Biochemist: The target is a cupin from Bacillota. What site are we looking at?

Structural biologist: A face of strands and adjoining loops, rich in charged and aromatic side chains. All structures and binding effects here are computed, not measured.

Biochemist: The target sequence is: MKITKIDLTRELPQETDFIFSEKPVQGARLGKSGNNLYICSPRRYKLYTDASDTVSFLEGSGHFKWARGEKDFTAGDTFLVQECGEYEINGACTFIVLRD

The starting antibody Fv is: VH: QVQLVESGGGVVRPGRSLRLSCAASGFTFSSYDMNWVRQAPGKGLEWVAYIYIKGGIKYYRDSVKGRFTISRDDSKNTLYLQMNSLRTEDTAVYYCARETGEESSDSYSDDDDEVWGLGTTVTVSS VL: DIVMTQSPLSLSVTPGEPASISCRSSQSLESVDGPNYLDWYLQKPGHSPQLLIYLASKRASGVPDRFSGSGSGTEYTLKISRVEAEDVGVYYCMQDIDDPYTFGQGTKLEIK

Predicted complex (target, then binder):
């Protein structure tokens, strides 16, 4: 798995574009808009990608964790997550996962 | 060939301290996240603590937070659990465990499997 | 904390017959569009636990194909198609989706 900080090159969906689950998912507030995810996580959120994800942070700070690595993030950062596998986002934060 | 061997258990009174060690061999220790899991006599398994690679990030179950400290020394291939202010409810066999290395592996890779040690016994009694 | 509940707590099986163990979680263990974070362990008498199944359905290395896992959301099942004498021990389900990681209370499997 490879996680690289990149510049955001598109407009992000707005929170109002997402349909939110009634119950928490992994302790987080989770919304969906097509294949895109809006996640407000209190501490830790596990994700799995079969190709690649673009992850853009709206609020908070923390770090990514995957099998052989860690990488810090802060609000405003955007990352490309490549190579199939599991990763975690640790820290209280709000982020959008782009899968379109 | 992959091995984890725990040591440092014993019998102590409540309020005392113990330091558990877990010696690793047969794999690249610095590349794996590590856990401590315990099992009270006649009871089920209970996760205790977790440490990421490089040792910067740690998680604990609430009942041990502030009393126990997980650490690792990659130069010695050793995982540690410092247990302070021990209570009778901490009495258990303590296992160290290596997490699986890669989620995308074919499941045929023995190098990526989860591995457990044999355990070391901690008894806290007055 | 996510509570993991196993059923049955003990099981006595004739060699060669199937066995089935259920695990229920108090919250969903399912990742969105992804895996179910549910593992199965076997602890043989006098031994440390060993991983059998991870991500609900994937066998760990060296685990015979008579072991299979299934389920999603809050309900999961471990099946043994033909029980052998070496399968004796205590089976645990575990979730690793949220802190603290938690185990079921265990299911003891014995041979009749």

Numbering is sequential along each chain. HC and LC mark the antibody's heavy and light chains; unmarked residues are the target's. What does HC D33E + HC Y52Q + LC S31W do?

Structural biologist: The predicted effect is negative, so the start remains the reference, our running best. There, HC D33 pairs with K65, HC Y52 lies against H63 and K65 and hydrogen-bonds to E88 and N90, and LC S31 grazes Q26 and K46. The variant has no reliable pose to compare.

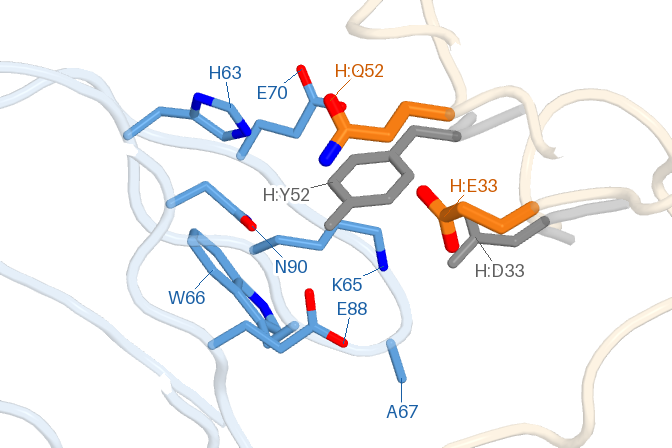
HC Y52Q + HC D33E near H63, K65 and E88, with old side chains gray, new ones orange and target residues blue. The close-ups each come from a single predicted structure, whose polar contacts are dashed; only those that persist from model to model count as bonds in the text.

Biochemist: What about HC G56D?

Structural biologist: It comes out far ahead in the prediction and becomes the reference. Glycine made no lasting contact, whereas aspartate hydrogen-bonds to H63. HC Y50 also gains a hydrogen bond to N90, and HC E99 a salt bridge to R44, so the benefit may be partly indirect.

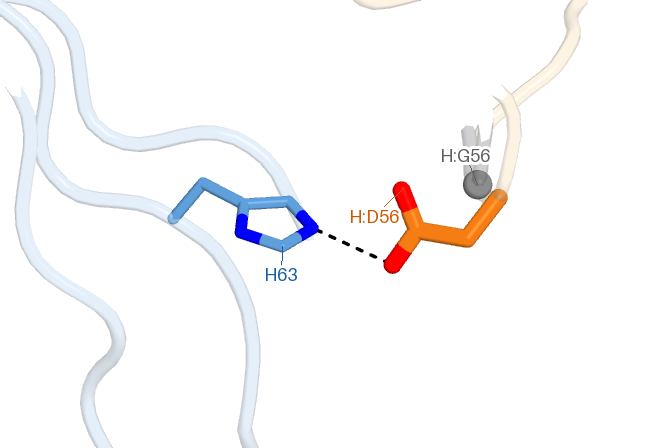
HC G56D beside H63.

Biochemist: And HC Y50D + HC K54H + LC D33R?

Structural biologist: The modelled interface deteriorates sharply. HC D50 loses the tyrosine's contacts with R44 and N90. Salt bridges from HC K54 to E70 and D72, and from LC D33 to R99, disappear. The antibody sits differently, with HC H54 at Y48 and E86, and LC R33 at C40 and T94.

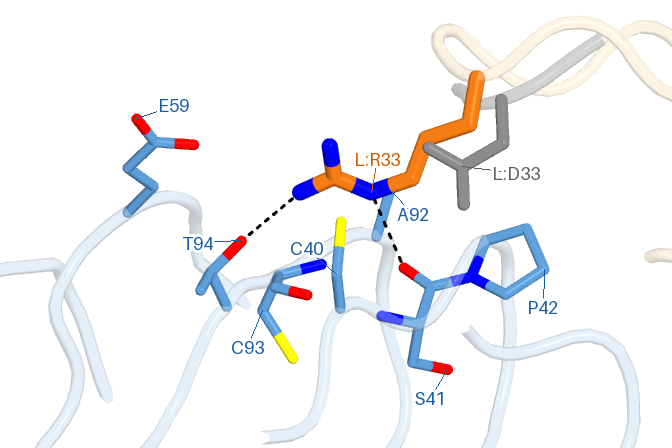
LC D33R near C40 and T94.

Biochemist: How does HC Y50W + HC Y59P + HC S104T fare?

Structural biologist: It falls far behind in the prediction, with no dependable pose. Both tyrosines hydrogen-bonded to N90, while HC S104 touched M1. Losing the tyrosine hydroxyls may matter, and proline could distort the backbone.

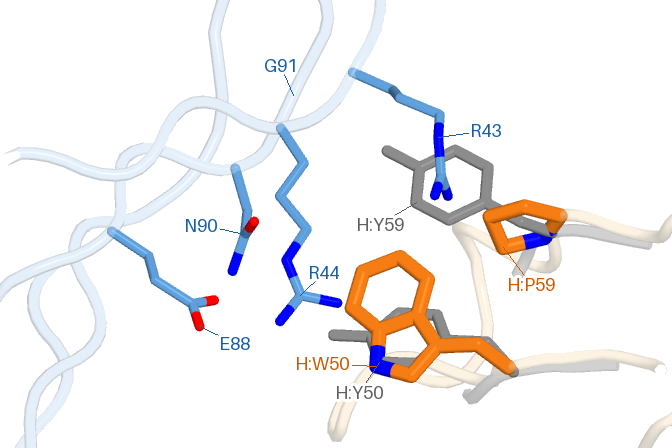
HC Y59P + HC Y50W near R43, R44 and N90.

Biochemist: What about HC E102L + LC D99F?

Structural biologist: The modelled interface improves, and both mutations carry forward. HC L102 gives up a salt bridge to K65 but keeps the packing around K65 and W66, and no longer puts a negative charge beside E88. LC F99 trades a salt bridge to R44 for packing against both R43 and R44. Aromatic rings often suit arginine's flat end, though either mutation could be responsible.

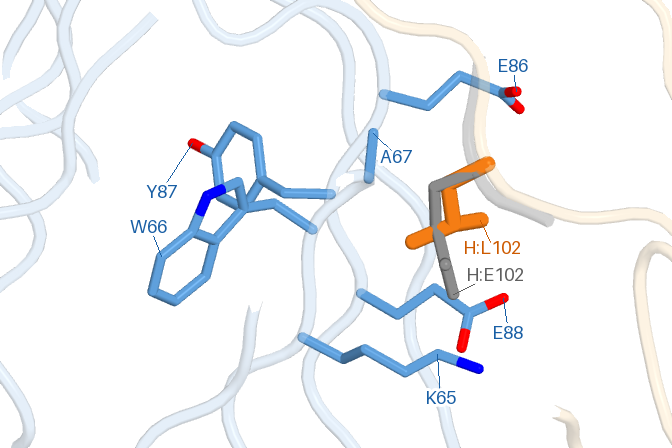
HC E102L among K65, W66, E86 and E88.

Biochemist: And HC D56S + HC T100R + LC P35R?

Structural biologist: The predicted effect is positive, making this the reference. HC R100 forms a salt bridge to E86, where threonine had no stable contact. LC R35 also pairs with E86 while retaining proline's contact with Y48. Together they plausibly outweigh HC S56 losing the hydrogen bond to H63.

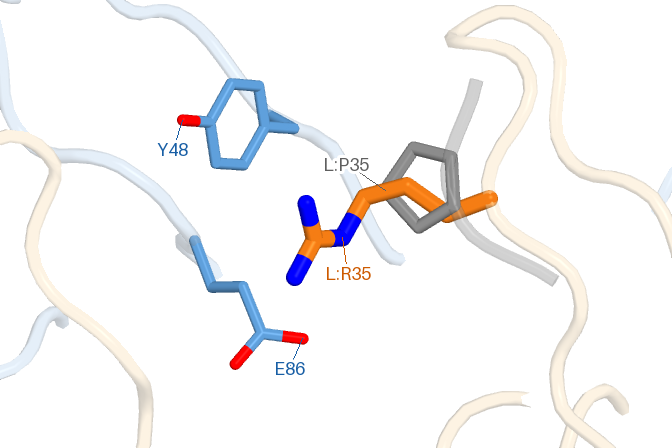
LC P35R beside Y48 and E86.

Biochemist: What does HC I57Y do?

Structural biologist: The prediction is essentially unchanged, so the reference stays. Tyrosine extends the packing from N90 to G91, perhaps offset by HC Y50 losing its bond to N90 and HC E99 its bridge to R44.

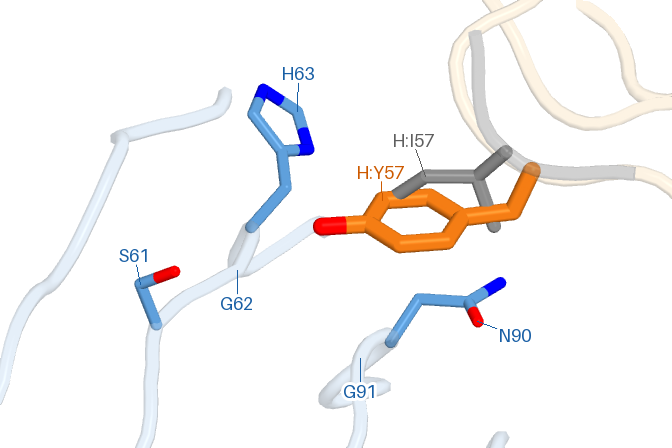
HC I57Y near N90 and G91.

Biochemist: And HC S105D + LC V32K?

Structural biologist: The predicted effect is strongly negative. HC S105 touched D50 and hydrogen-bonded to the E83 backbone, while LC V32 nestled against L30 and L37. Neither replacement holds a contact, and the pose shifts. A charge probably suits those leucines poorly, but the mutations aren't separated.

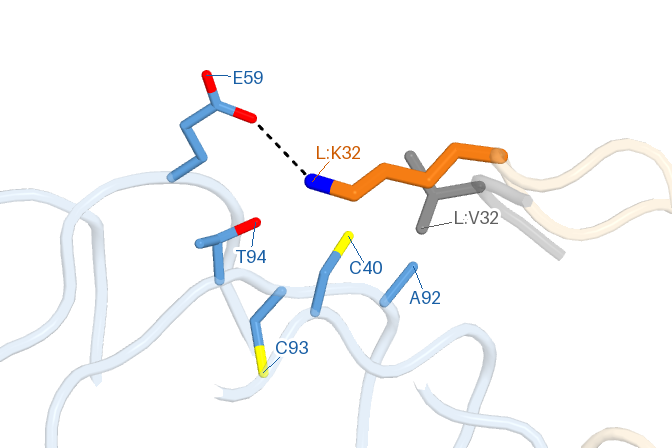
LC V32K near C40, E59 and T94.

Biochemist: How about HC D33N + HC E99D?

Structural biologist: That comes out far behind in the prediction and cannot be placed reliably. The original acids paired with K65 and R44, respectively. Neutralizing one and shortening the other may undermine both salt bridges.

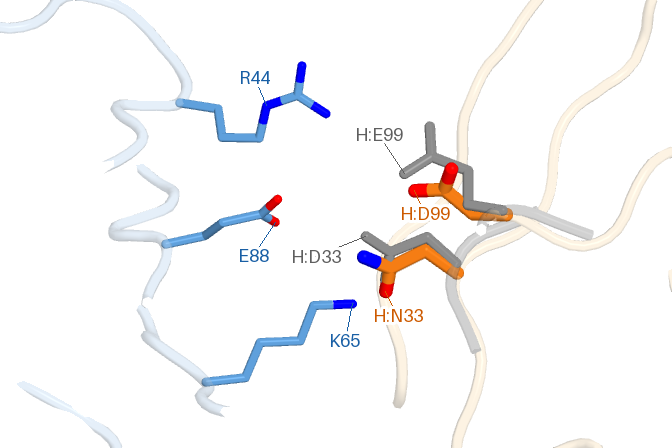
HC D33N + HC E99D near R44, K65 and E88.

Biochemist: And HC I57S + LC E30F + LC Y37D?

Structural biologist: The modelled interface deteriorates. Packing gives way to a hydrogen bond from HC S57 to N90 and a salt bridge from LC D37 to K46; LC position 30 only brushes V25 either way. The new polar contacts apparently don't repay the lost packing and the loss of HC E99's bridge to R44.

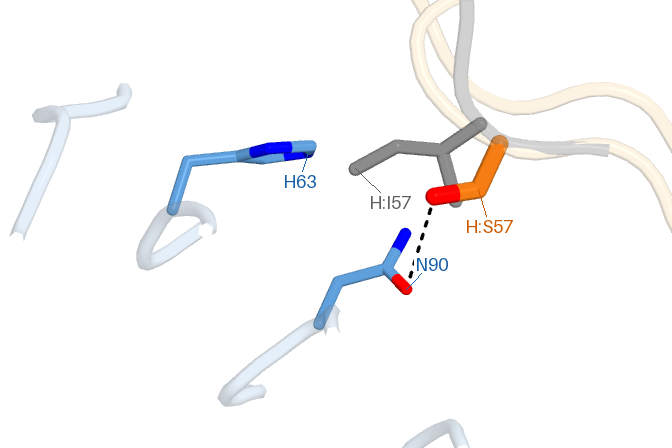
HC I57S near H63 and N90.

Biochemist: What happens with LC D96R?

Structural biologist: It comes out about level in the prediction and isn't kept. The salt bridge to K46 goes, but the hydrogen bond from its backbone to R44 survives. Other hydrogen bonds rearrange, possibly cushioning the charge reversal.

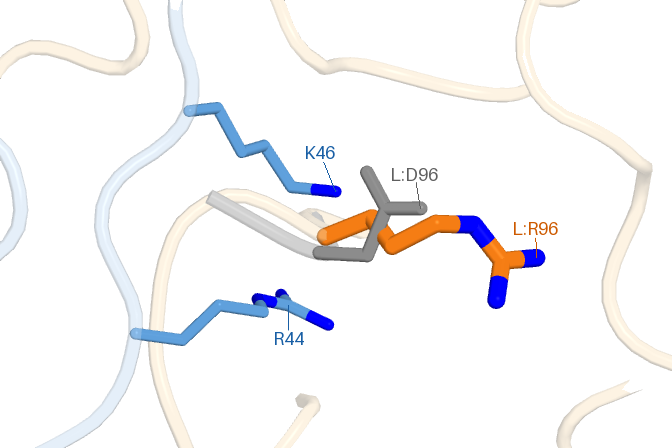
LC D96R beside R44 and K46.

Biochemist: And LC I97F?

Structural biologist: The predicted effect is neutral, so isoleucine stays. Both side chains rest against Q26, and the ring finds no additional partner.

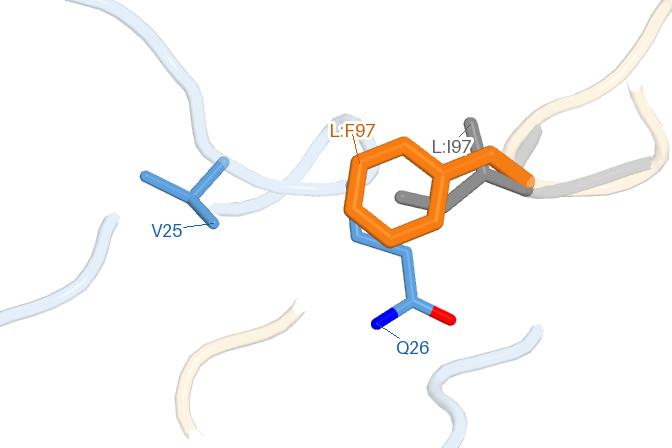
LC I97F near V25 and Q26.

Biochemist: What about HC Y50Q + HC R100N?

Structural biologist: This variant comes out behind in the prediction. Glutamine loses the hydrogen bond to N90, and asparagine the salt bridge to E86. Reduced reach, lost charge or both could explain it.

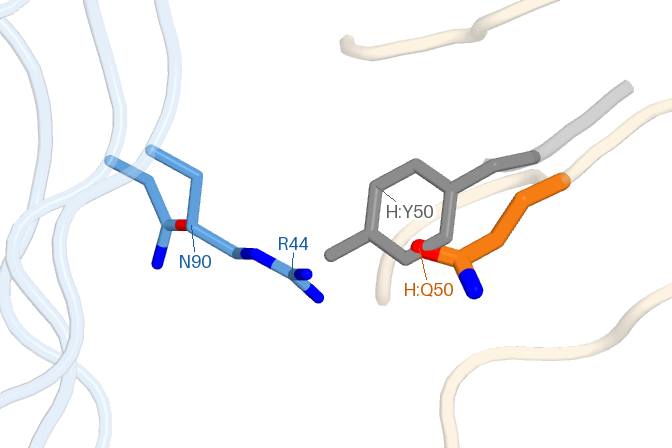
HC Y50Q near R44 and N90.

Biochemist: And HC S104Y + LC D33I + LC R35Y?

Structural biologist: The modelled interface deteriorates greatly. HC Y104 reaches beyond M1 to A67 and R68, but LC I33 loses the salt bridge to R99 and the hydrogen bond to the Y48 backbone. LC Y35 still touches Y48 but no longer pairs with E86. Those polar losses probably dominate.

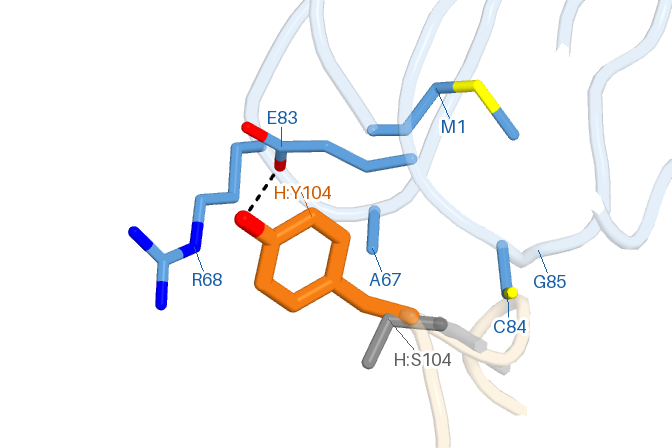
HC S104Y near M1, A67 and R68.

Biochemist: How does HC E103D + HC S104D compare?

Structural biologist: The prediction barely moves, and the reference stands. HC D103 preserves the backbone hydrogen bonds with E86. HC D104 exchanges contact with M1 for salt bridges to K2 and R68, perhaps balanced by HC S105 losing its bond to E83.

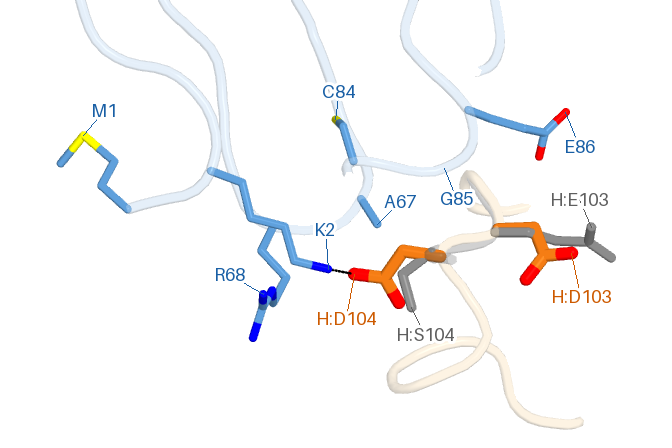
HC E103D + HC S104D near K2, R68 and E86.

Biochemist: And HC Y52S?

Structural biologist: The modelled interface holds about steady, and the mutation isn't adopted. Tyrosine covered H63, K65 and N90, whereas serine only skims H63 and N90. New contacts elsewhere, including HC D33 packing against K65, may compensate.

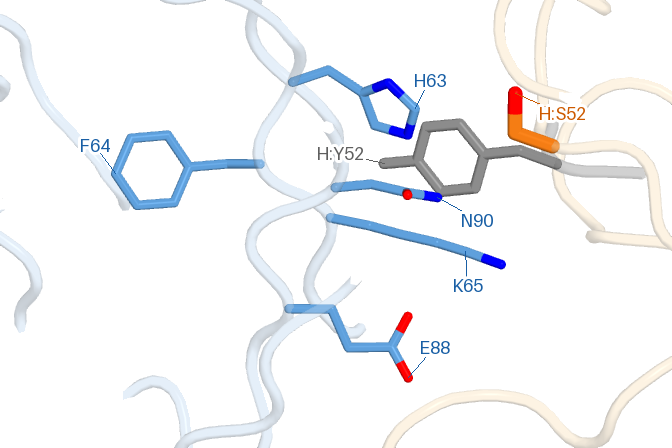
HC Y52S near H63, K65 and N90.

Biochemist: What does HC Y59G do?

Structural biologist: Its predicted effect is negative. Tyrosine lay against R43 and hydrogen-bonded to that residue's backbone and to N90. Glycine does none of this, and HC Y50 also loses N90, suggesting the ring helps organize this patch.

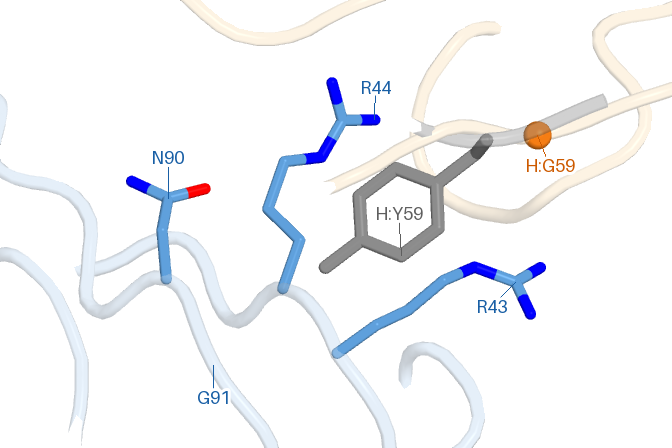
HC Y59G near R43, R44 and N90.

Biochemist: And HC D33W + LC Y37Q + LC D96Q?

Structural biologist: It comes out behind in the prediction. HC W33 replaces the salt bridge to K65 with packing against K65 and E88. At K46, hydrogen bonds replace both LC Y37's packing and LC D96's salt bridge. Since losing that bridge was tolerated in LC D96R, the other mutations are likelier causes.

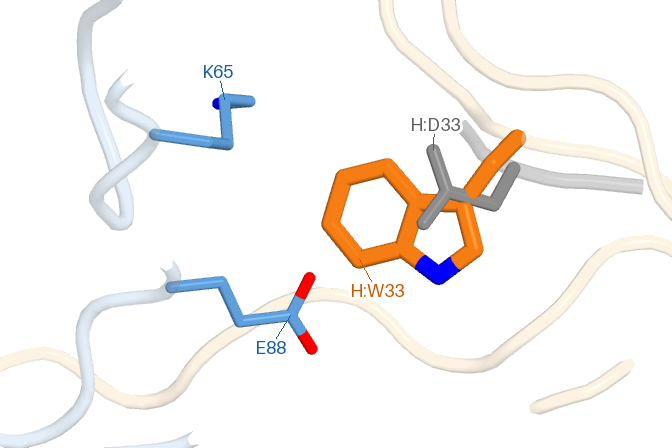
HC D33W beside K65 and E88.

Biochemist: Which variant is best overall?

Structural biologist: The one carrying HC G56S + HC T100R + HC E102L + LC P35R + LC D99F relative to the start. It comes out far ahead of the start in the prediction, with a confidently modelled interface.

Its sequence is: VH: QVQLVESGGGVVRPGRSLRLSCAASGFTFSSYDMNWVRQAPGKGLEWVAYIYIKGSIKYYRDSVKGRFTISRDDSKNTLYLQMNSLRTEDTAVYYCARERGLESSDSYSDDDDEVWGLGTTVTVSS VL: DIVMTQSPLSLSVTPGEPASISCRSSQSLESVDGRNYLDWYLQKPGHSPQLLIYLASKRASGVPDRFSGSGSGTEYTLKISRVEAEDVGVYYCMQDIDFPYTFGQGTKLEIK

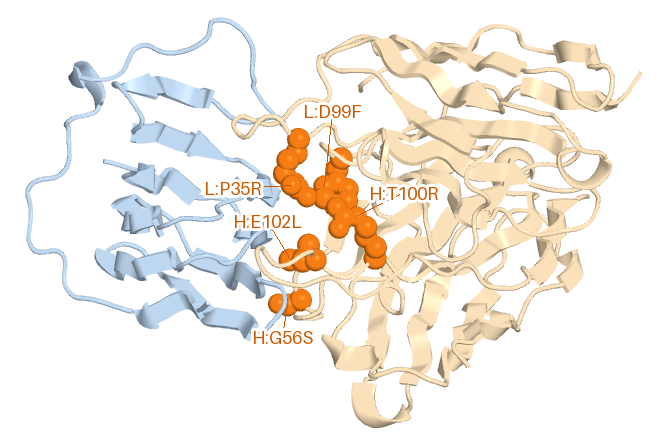
The whole complex, with the target pale blue, the antibody pale orange and side chains differing from the start as orange spheres.

Biochemist: So what does this target want from a binder?

Structural biologist: The predictions favor locally matched charges: acids at HC 33, HC 99 and LC 33 facing K65, R44 and R99, and arginines at HC 100 and LC 35 facing E86. They also favor tyrosines at HC 50 and HC 59 for N90, leucine at HC 102 beside W66, valine at LC 32 against L30 and L37, and aromatic rings at LC 37 and LC 99 against K46, R43 and R44. Of these, only HC 59 was changed alone, so the rest are inferences from combined mutations.

HC 52, HC 57, LC 96 and LC 97 each tolerate a substitution without predicted gain. The models argue against stripping the tyrosines that bond to N90, putting charge against the leucine patch, or disturbing those matched charges, even when a replacement makes new contacts of its own.